Client: What is the target, and where does the binder sit?

Consultant: It is the regulatory chain of aspartate carbamoyltransferase, or possibly one domain of it. The site spans strands, a neighbouring helix and nearby loops. Every structure and outcome here is computed, not measured.

Client: The target sequence is: MRELKVSAIREGTVIDHIPAENAFKVVDILDLEGHDNIVSLVTNLPSKKLGKKGIVKVGGKSLTEAEVNKISIVAPNATINIIKDYKVKKKETVKIPEEFNTVVKCSNPKCITNAEKVKTRFTVESKEPLKVRCHYCERTMKSPNIELL

The starting 92-residue minibinder is: QEEEEEEKKKKRKKIFRAFLKIVRELVTKLAKFPDVPMVIFQFNPGNVYEALAFAIEQLKRQLKEPGISKSLRKLLKRYIKKFSELMEALEQ

Modelled complex:
Amino acid sequence: MRELKVSAIREGTVIDHIPAENAFKVVDILDLEGHDNIVSLVTNLPSKKLGKKGIVKVGGKSLTEAEVNKISIVAPNATINIIKDYKVKKKETVKIPEEFNTVVKCSNPKCITNAEKVKTRFTVESKEPLKVRCHYCERTMKSPNIELL
Amino acid sequence: QEEEEEEKKKKRKKIFRAFLKIVRELVTKLAKFPDVPMVIFQFNPGNVYEALAFAIEQLKRQLKEPGISKSLRKLLKRYIKKFSELMEALEQ
């Protein structure tokens, strides 16, 4: 009988404090189709701050700035743990930046960023609640209705 | 032979995408159940068979937990069937 435990990773990234309802959105952000290493998703863990949380472990992967920015939208209190030699080498809490570039899709179907190959740019107007404004068409969008690219 | 290997590779990628879609649906639904205990999914994108086997076994263990509600039991059985159908497709 195989043991149903989360495998330890020698190197990679652990993303903790993900709201349970958004745990798989973090997996989607990482775009793992071509990835050739272990991925673990743990959800429904008790959390004082979140009620229930998820954790994503990805072996052999470091996060890009774009990925961290996308995670800040769906898991603004997440912590990113960089693992090396089975140990946490660095721990950082995600932060919502002042701008999102190439990360958010504009909800206005007439926006030039949806009609042509123009990269998106959004200014953060508020962090709690999260509200962003499109640079091009000025459409505003609020969490949880912010669609990622 | 090279064409046949490429077809098998495309099939495994298609099944992996279907696997992720099913996990996405299930995780979203599980997050809304008040009494669902910790749930683990573990997979390697390069080995979709092991991913499916792990998922099926995890859900079967959850079905055996005492006190599981009828609605959660029905959800788990549905998703075991979905993963099992993907495993059958992979073995074709």

How do they meet?

Consultant: The binder's strand pairs with target Val39 to Thr43, its first helix covers target Phe24, and its second lies against target Leu4. Each mutant is compared with the parent sequence, the best design so far.

Client: Take binder Arg61→His. This second-helix arginine touches target Met1 and Leu4 and hydrogen-bonds to the Arg2 backbone.

Consultant: Predicted affinity is about the same, so the parent stays. Histidine only rests against target Arg2, suggesting the arginine's contacts are dispensable.

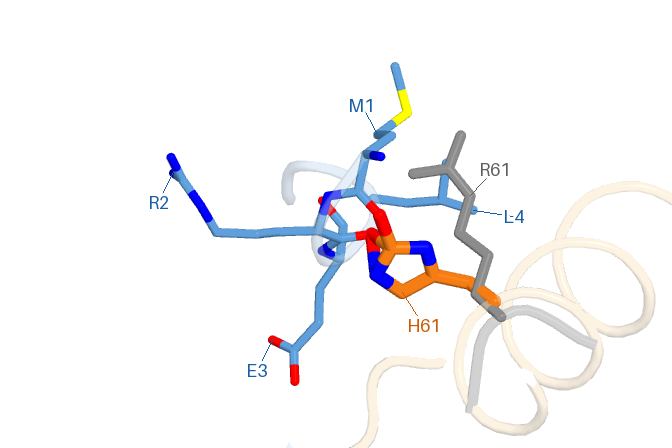
Arg61→His near target Met1 to Leu4, with the old side chain gray, the new one orange and target residues blue. In every panel, a dashed line is a polar contact in that particular model; only those that persist from model to model count as bonds in the text.

Client: What about binder Met38→Pro with Pro45→Glu? These loop residues flank the strand, Met38 against target Val42 and Leu45, Pro45 against target His35.

Consultant: This mutant outperforms in silico and becomes the parent sequence. Pro38 retains the Leu45 contact, Glu45 hydrogen-bonds to the target Gly34 backbone, and binder Phe43 gains target Val27. Proline may stiffen the strand's entrance while glutamate anchors its exit, but neither can be credited alone.

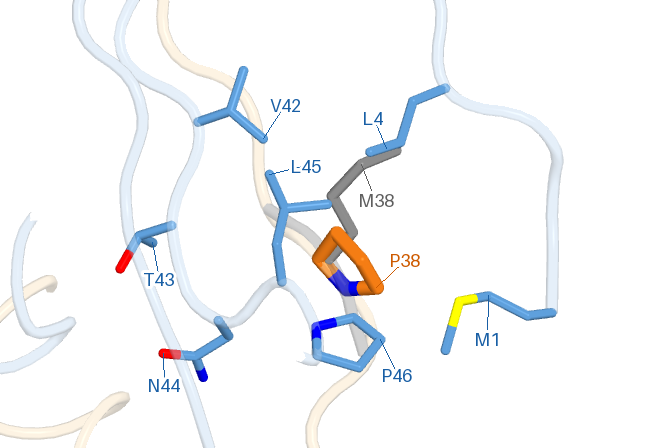
Met38→Pro near target Leu4, Val42 and Leu45.

Client: And binder Arg24→Met, in the first helix? Arginine lies against target Phe24 and forms a salt bridge with Asp28.

Consultant: That is expected to hurt. Methionine still touches Phe24, but has no charge to offer Asp28, which is the likely cost.

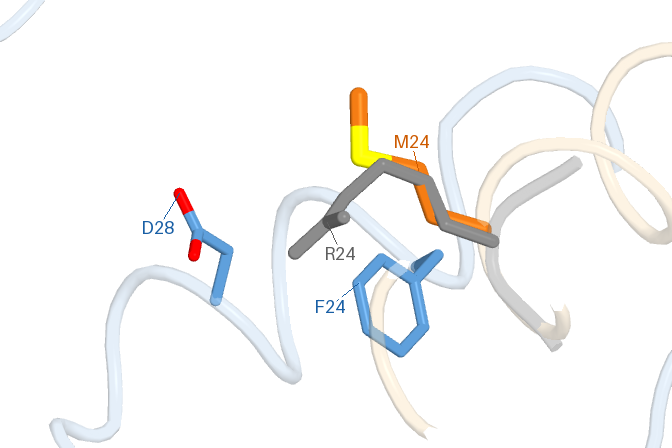
Arg24→Met beside target Phe24 and Asp28.

Client: Binder Glu65→Lys reverses a loop charge with no lasting target contact. What happens?

Consultant: Predicted affinity hardly moves, and the parent stays. Lysine finds no steady partner either, so this charge seems unimportant.

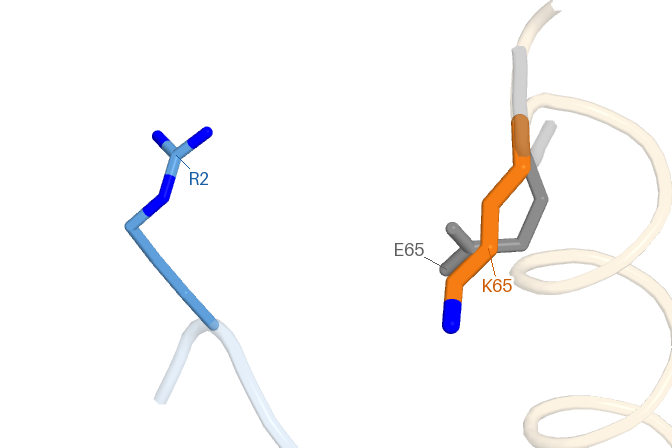
Glu65→Lys near target Arg2.

Client: How about binder Arg24→Thr with Pro38→Leu? Arg24 engages target Phe24 and Asp28, and Pro38 touches target Leu45.

Consultant: Predicted affinity is far lower. Threonine keeps Phe24 without the salt bridge, and Leu38 trades the Leu45 contact for backbone pairing with target Thr43. Binder Leu20 and Val23 also leave Phe24. Lost charge and a looser loop could both contribute.

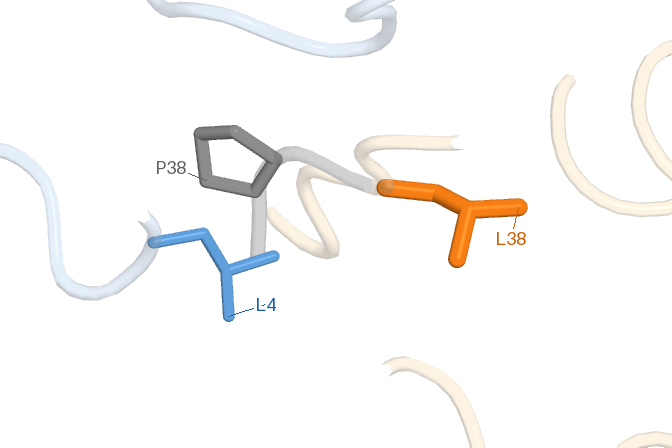
Pro38→Leu near target Leu4, with the old binder overlaid on the new pose.

Client: Consider binder Arg24→Leu with Phe41→Leu. Arg24 holds target Phe24 and Asp28, while Phe41, in the strand, meets target Leu41 through both backbone and ring.

Consultant: The pair underperforms badly in silico. Leu24 touches Phe24 but cannot form the salt bridge. The binder's new Leu41 keeps only the backbone pairing, so losing the ring may add to the damage.

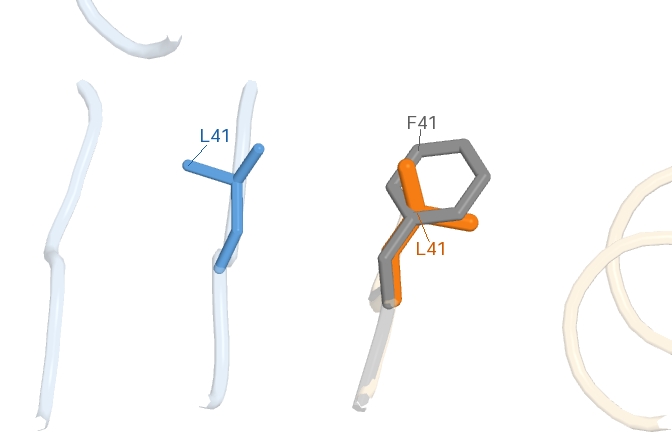
Phe41→Leu beside target Leu41.

Client: What of binder Val36→Tyr with Phe43→Asn? Val36, in a loop, grazes target Asn44 and Lys52. Phe43, in the strand, rests on target Val27 and Val39 and pairs with the latter's backbone.

Consultant: Together they are expected to hurt greatly. Tyrosine still only grazes its neighbours, while asparagine keeps the backbone pairing but loses the side-chain contact with both valines. A small polar group probably suits that greasy patch poorly.

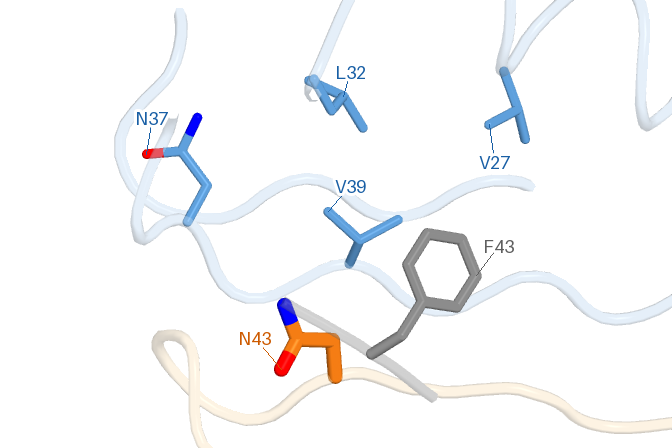
Phe43→Asn near target Val27, Leu32, Asn37 and Val39.

Client: And binder Phe43→Ala with Glu45→Asp? Phe43 covers those target valines, and Glu45 bonds to the target Gly34 backbone.

Consultant: Predicted affinity is much lower. Aspartate keeps the Gly34 bond and adds backbone pairing with target His35, while alanine leaves the valines uncovered. The missing ring is the likelier cause, though it is not isolated.

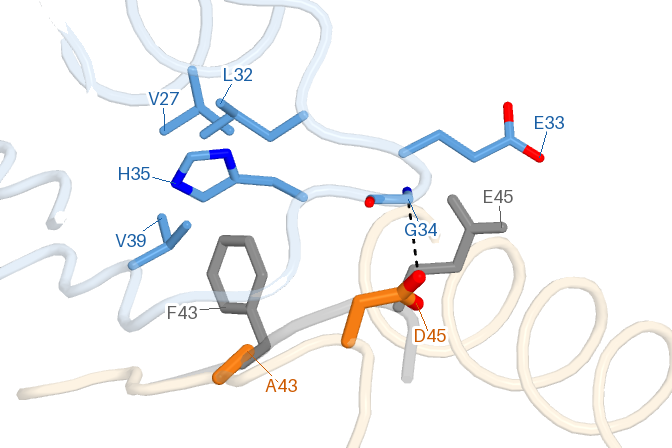
Phe43→Ala and Glu45→Asp near target Val27, Gly34, His35 and Val39.

Client: Take binder Phe33→Tyr with Asn44→Ser, both in loops. The Phe33 backbone bonds to target Lys52, and Asn44 touches target Ile38.

Consultant: The mutant matches the parent in silico without replacing it. Both contacts survive, plausibly because one uses the backbone and the other needs little bulk.

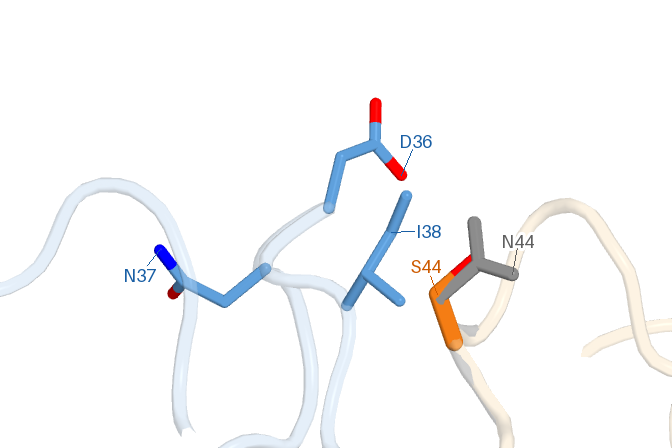
Asn44→Ser near target Asp36, Asn37 and Ile38.

Client: What about binder Phe43→Arg with Asn44→Met? The old residues touch the two target valines and Ile38, respectively.

Consultant: This underperforms by a wide margin in silico. Arginine bonds to the target His35 backbone instead of covering the valines, methionine touches target Ser7 and Ile38, and binder Glu45 loses Gly34. The new contacts apparently cannot replace the hydrophobic ones.

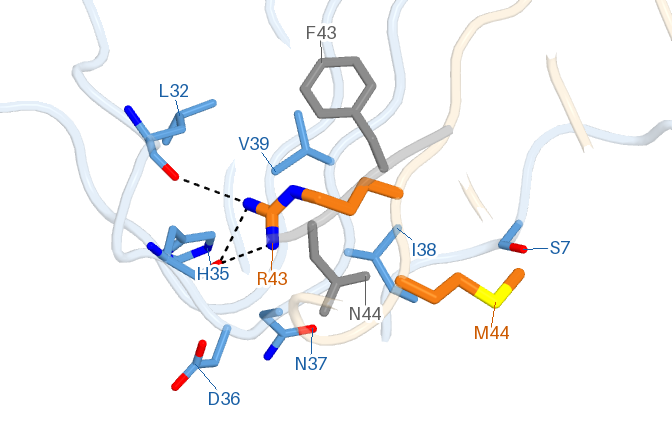
Phe43→Arg and Asn44→Met near target Ser7, His35, Ile38 and Val39.

Client: And binder Val36→Ile, where valine only brushes target Asn44 and Lys52?

Consultant: It is expected to make little difference, so the parent stands. Isoleucine settles against Asn44, but that extra contact seems to be worth little.

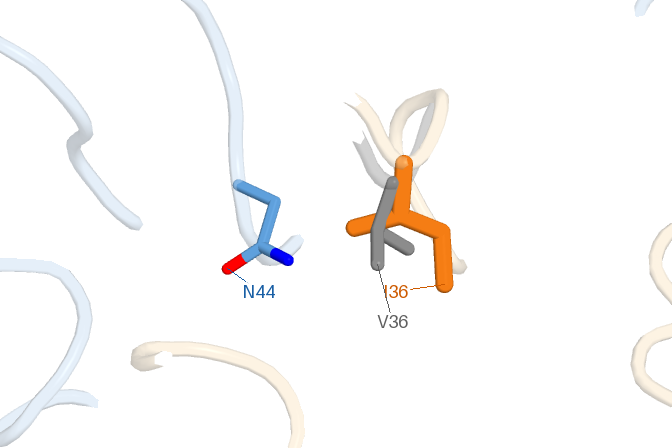
Val36→Ile beside target Asn44.

Client: How does binder Leu20→Ala with Gln42→Glu fare? Leu20, in the first helix, touches target Phe24, and Gln42, in the strand, hydrogen-bonds to target Ser7 and Ser40.

Consultant: Predicted affinity is roughly unchanged, and neither is kept. Alanine scarcely reaches Phe24, and glutamate leaves the serines for target Ile38. Binder Phe41 slips off target Leu41, but binder Phe16 and Phe43 gain target Leu32 and Phe24, respectively, which may compensate.

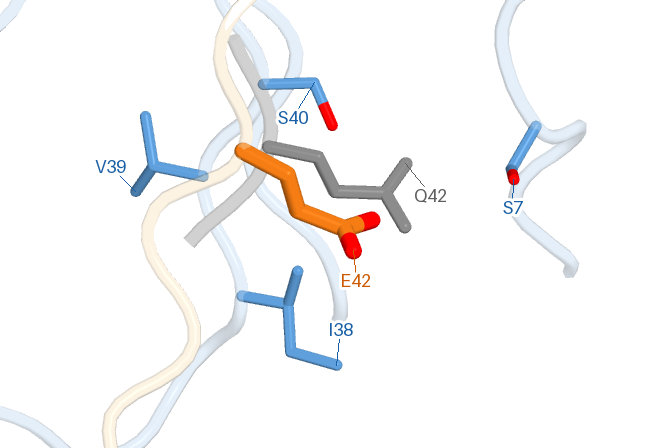
Gln42→Glu near target Ser7, Ile38 and Ser40.

Client: What about binder Gln58→Glu, in the second helix? In the current parent, glutamine has no steady target contact.

Consultant: Predicted affinity is higher, and this mutant becomes the parent sequence. Glutamate has no steady partner either, so its contacts do not explain the gain.

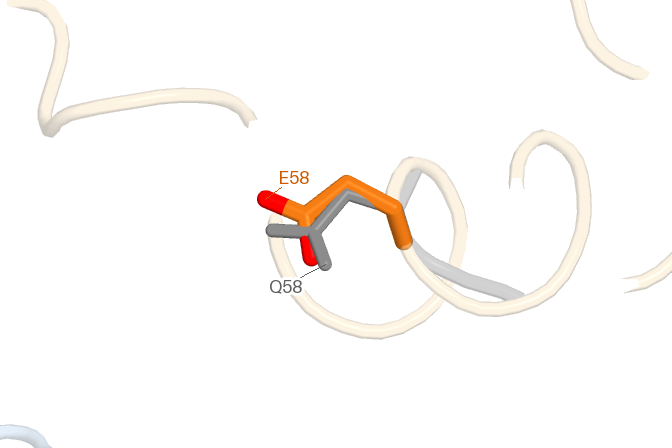
Gln58→Glu, with no target residue close enough to draw.

Client: And binder Val48→Ala with Ala51→Ser, in that same helix? Neither old residue makes lasting contact with the target.

Consultant: The mutant is level with the parent in silico and is not adopted. Both positions remain off the interface, which probably explains their tolerance.

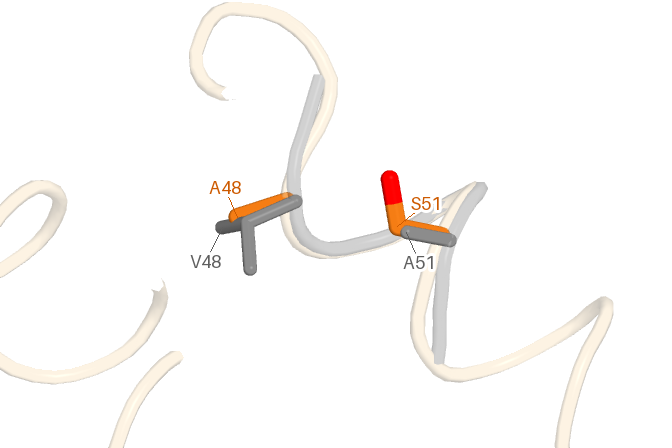
Val48→Ala and Ala51→Ser, with no target residue close enough to draw.

Client: Consider binder Arg24→Lys, where arginine meets target Phe24 and Asp28.

Consultant: Predicted affinity holds steady, and the parent keeps arginine. Lysine preserves both the Phe24 contact and the salt bridge. Set beside methionine, this suggests that the positive charge is what matters.

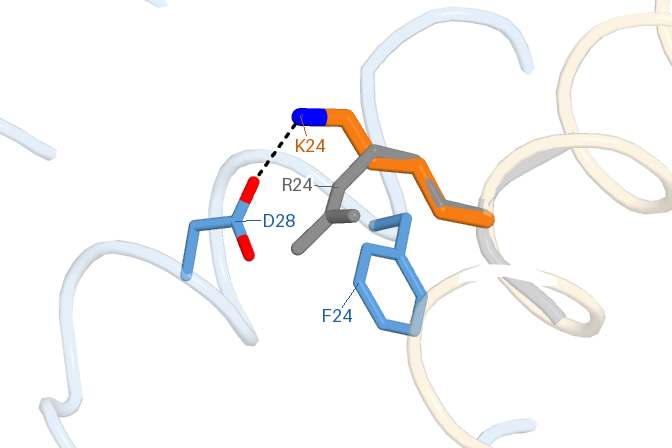
Arg24→Lys beside target Phe24 and Asp28.

Client: What of binder Phe41→Gln with Asn44→Phe? Phe41 lies on target Leu41. In this parent, Asn44 hydrogen-bonds to target Asp36 and touches Ile38.

Consultant: These substitutions are expected to hurt severely. Glutamine keeps only the backbone pairing with Leu41. Phe44 touches target Asn37 and Ile38, but both position 44 and binder Gly46 lose their bonds to Asp36. Either the lost ring or the disturbed loop could be responsible.

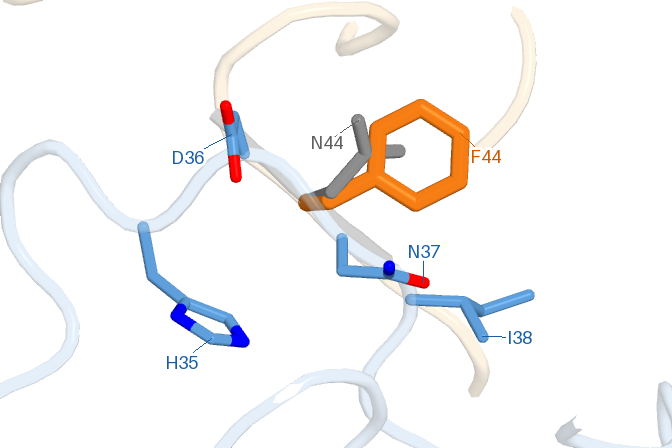
Asn44→Phe near target Asp36, Asn37 and Ile38.

Client: And binder Val36→Phe with Pro38→Gly? Val36 skims target Asn44 and Lys52, and Pro38 rests on target Leu45.

Consultant: The combination underperforms in silico. Phe36 touches Asn44, while glycine gives up Leu45 and bonds through its backbone to target Arg2. Binder Phe41 loses its side-chain contact with Leu41, and Gln42 its serine bonds. A more flexible loop may unsettle the strand, though either substitution could contribute.

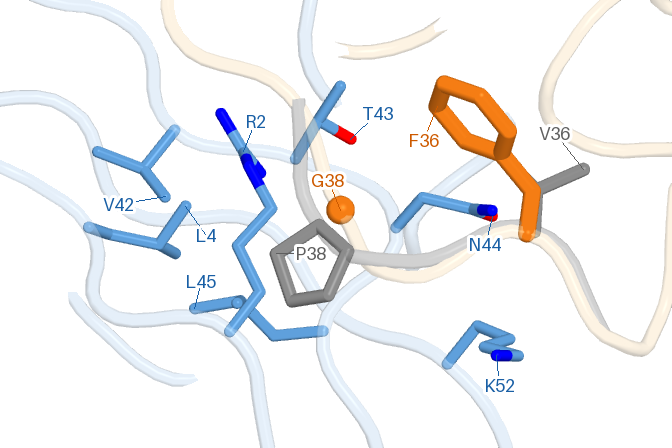
Val36→Phe and Pro38→Gly near target Arg2, Asn44, Leu45 and Lys52.

Client: Which design is best overall?

Consultant: The one carrying Met38→Pro, Pro45→Glu and Gln58→Glu. Its predicted affinity is far higher than the starting design's, and its interface is modelled with confidence. Its sequence is: QEEEEEEKKKKRKKIFRAFLKIVRELVTKLAKFPDVPPVIFQFNEGNVYEALAFAIEELKRQLKEPGISKSLRKLLKRYIKKFSELMEALEQ

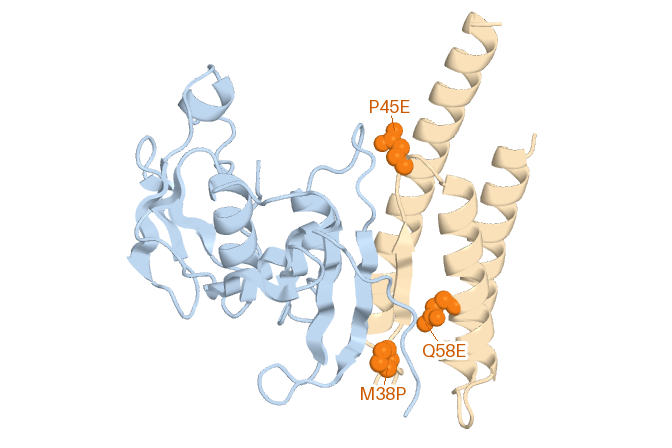
The final complex, with the target pale blue, the binder pale orange and side chains that differ from the start as orange spheres.

Client: So what does this target want from a binder?

Consultant: The predictions favor a strand paired with target Val39, Leu41 and Thr43, with large hydrophobic side chains on top: binder Phe41 on target Leu41, and Phe43 on Val27 and Val39. They also favor a helix covering target Phe24, with arginine or lysine at binder position 24 to meet Asp28.

Around the strand, they favor binder Pro38 against target Leu45, a small polar residue at 44, and Glu45 reaching the target Gly34 backbone. Glu58 is favored too, for unclear reasons.

They argue against an uncharged residue at binder position 24, and against replacing Phe41, Phe43 or Pro38, although the evidence for those three comes only from paired substitutions. Backbone pairing alone does not appear sufficient, since it persists in mutants with far lower predicted affinity.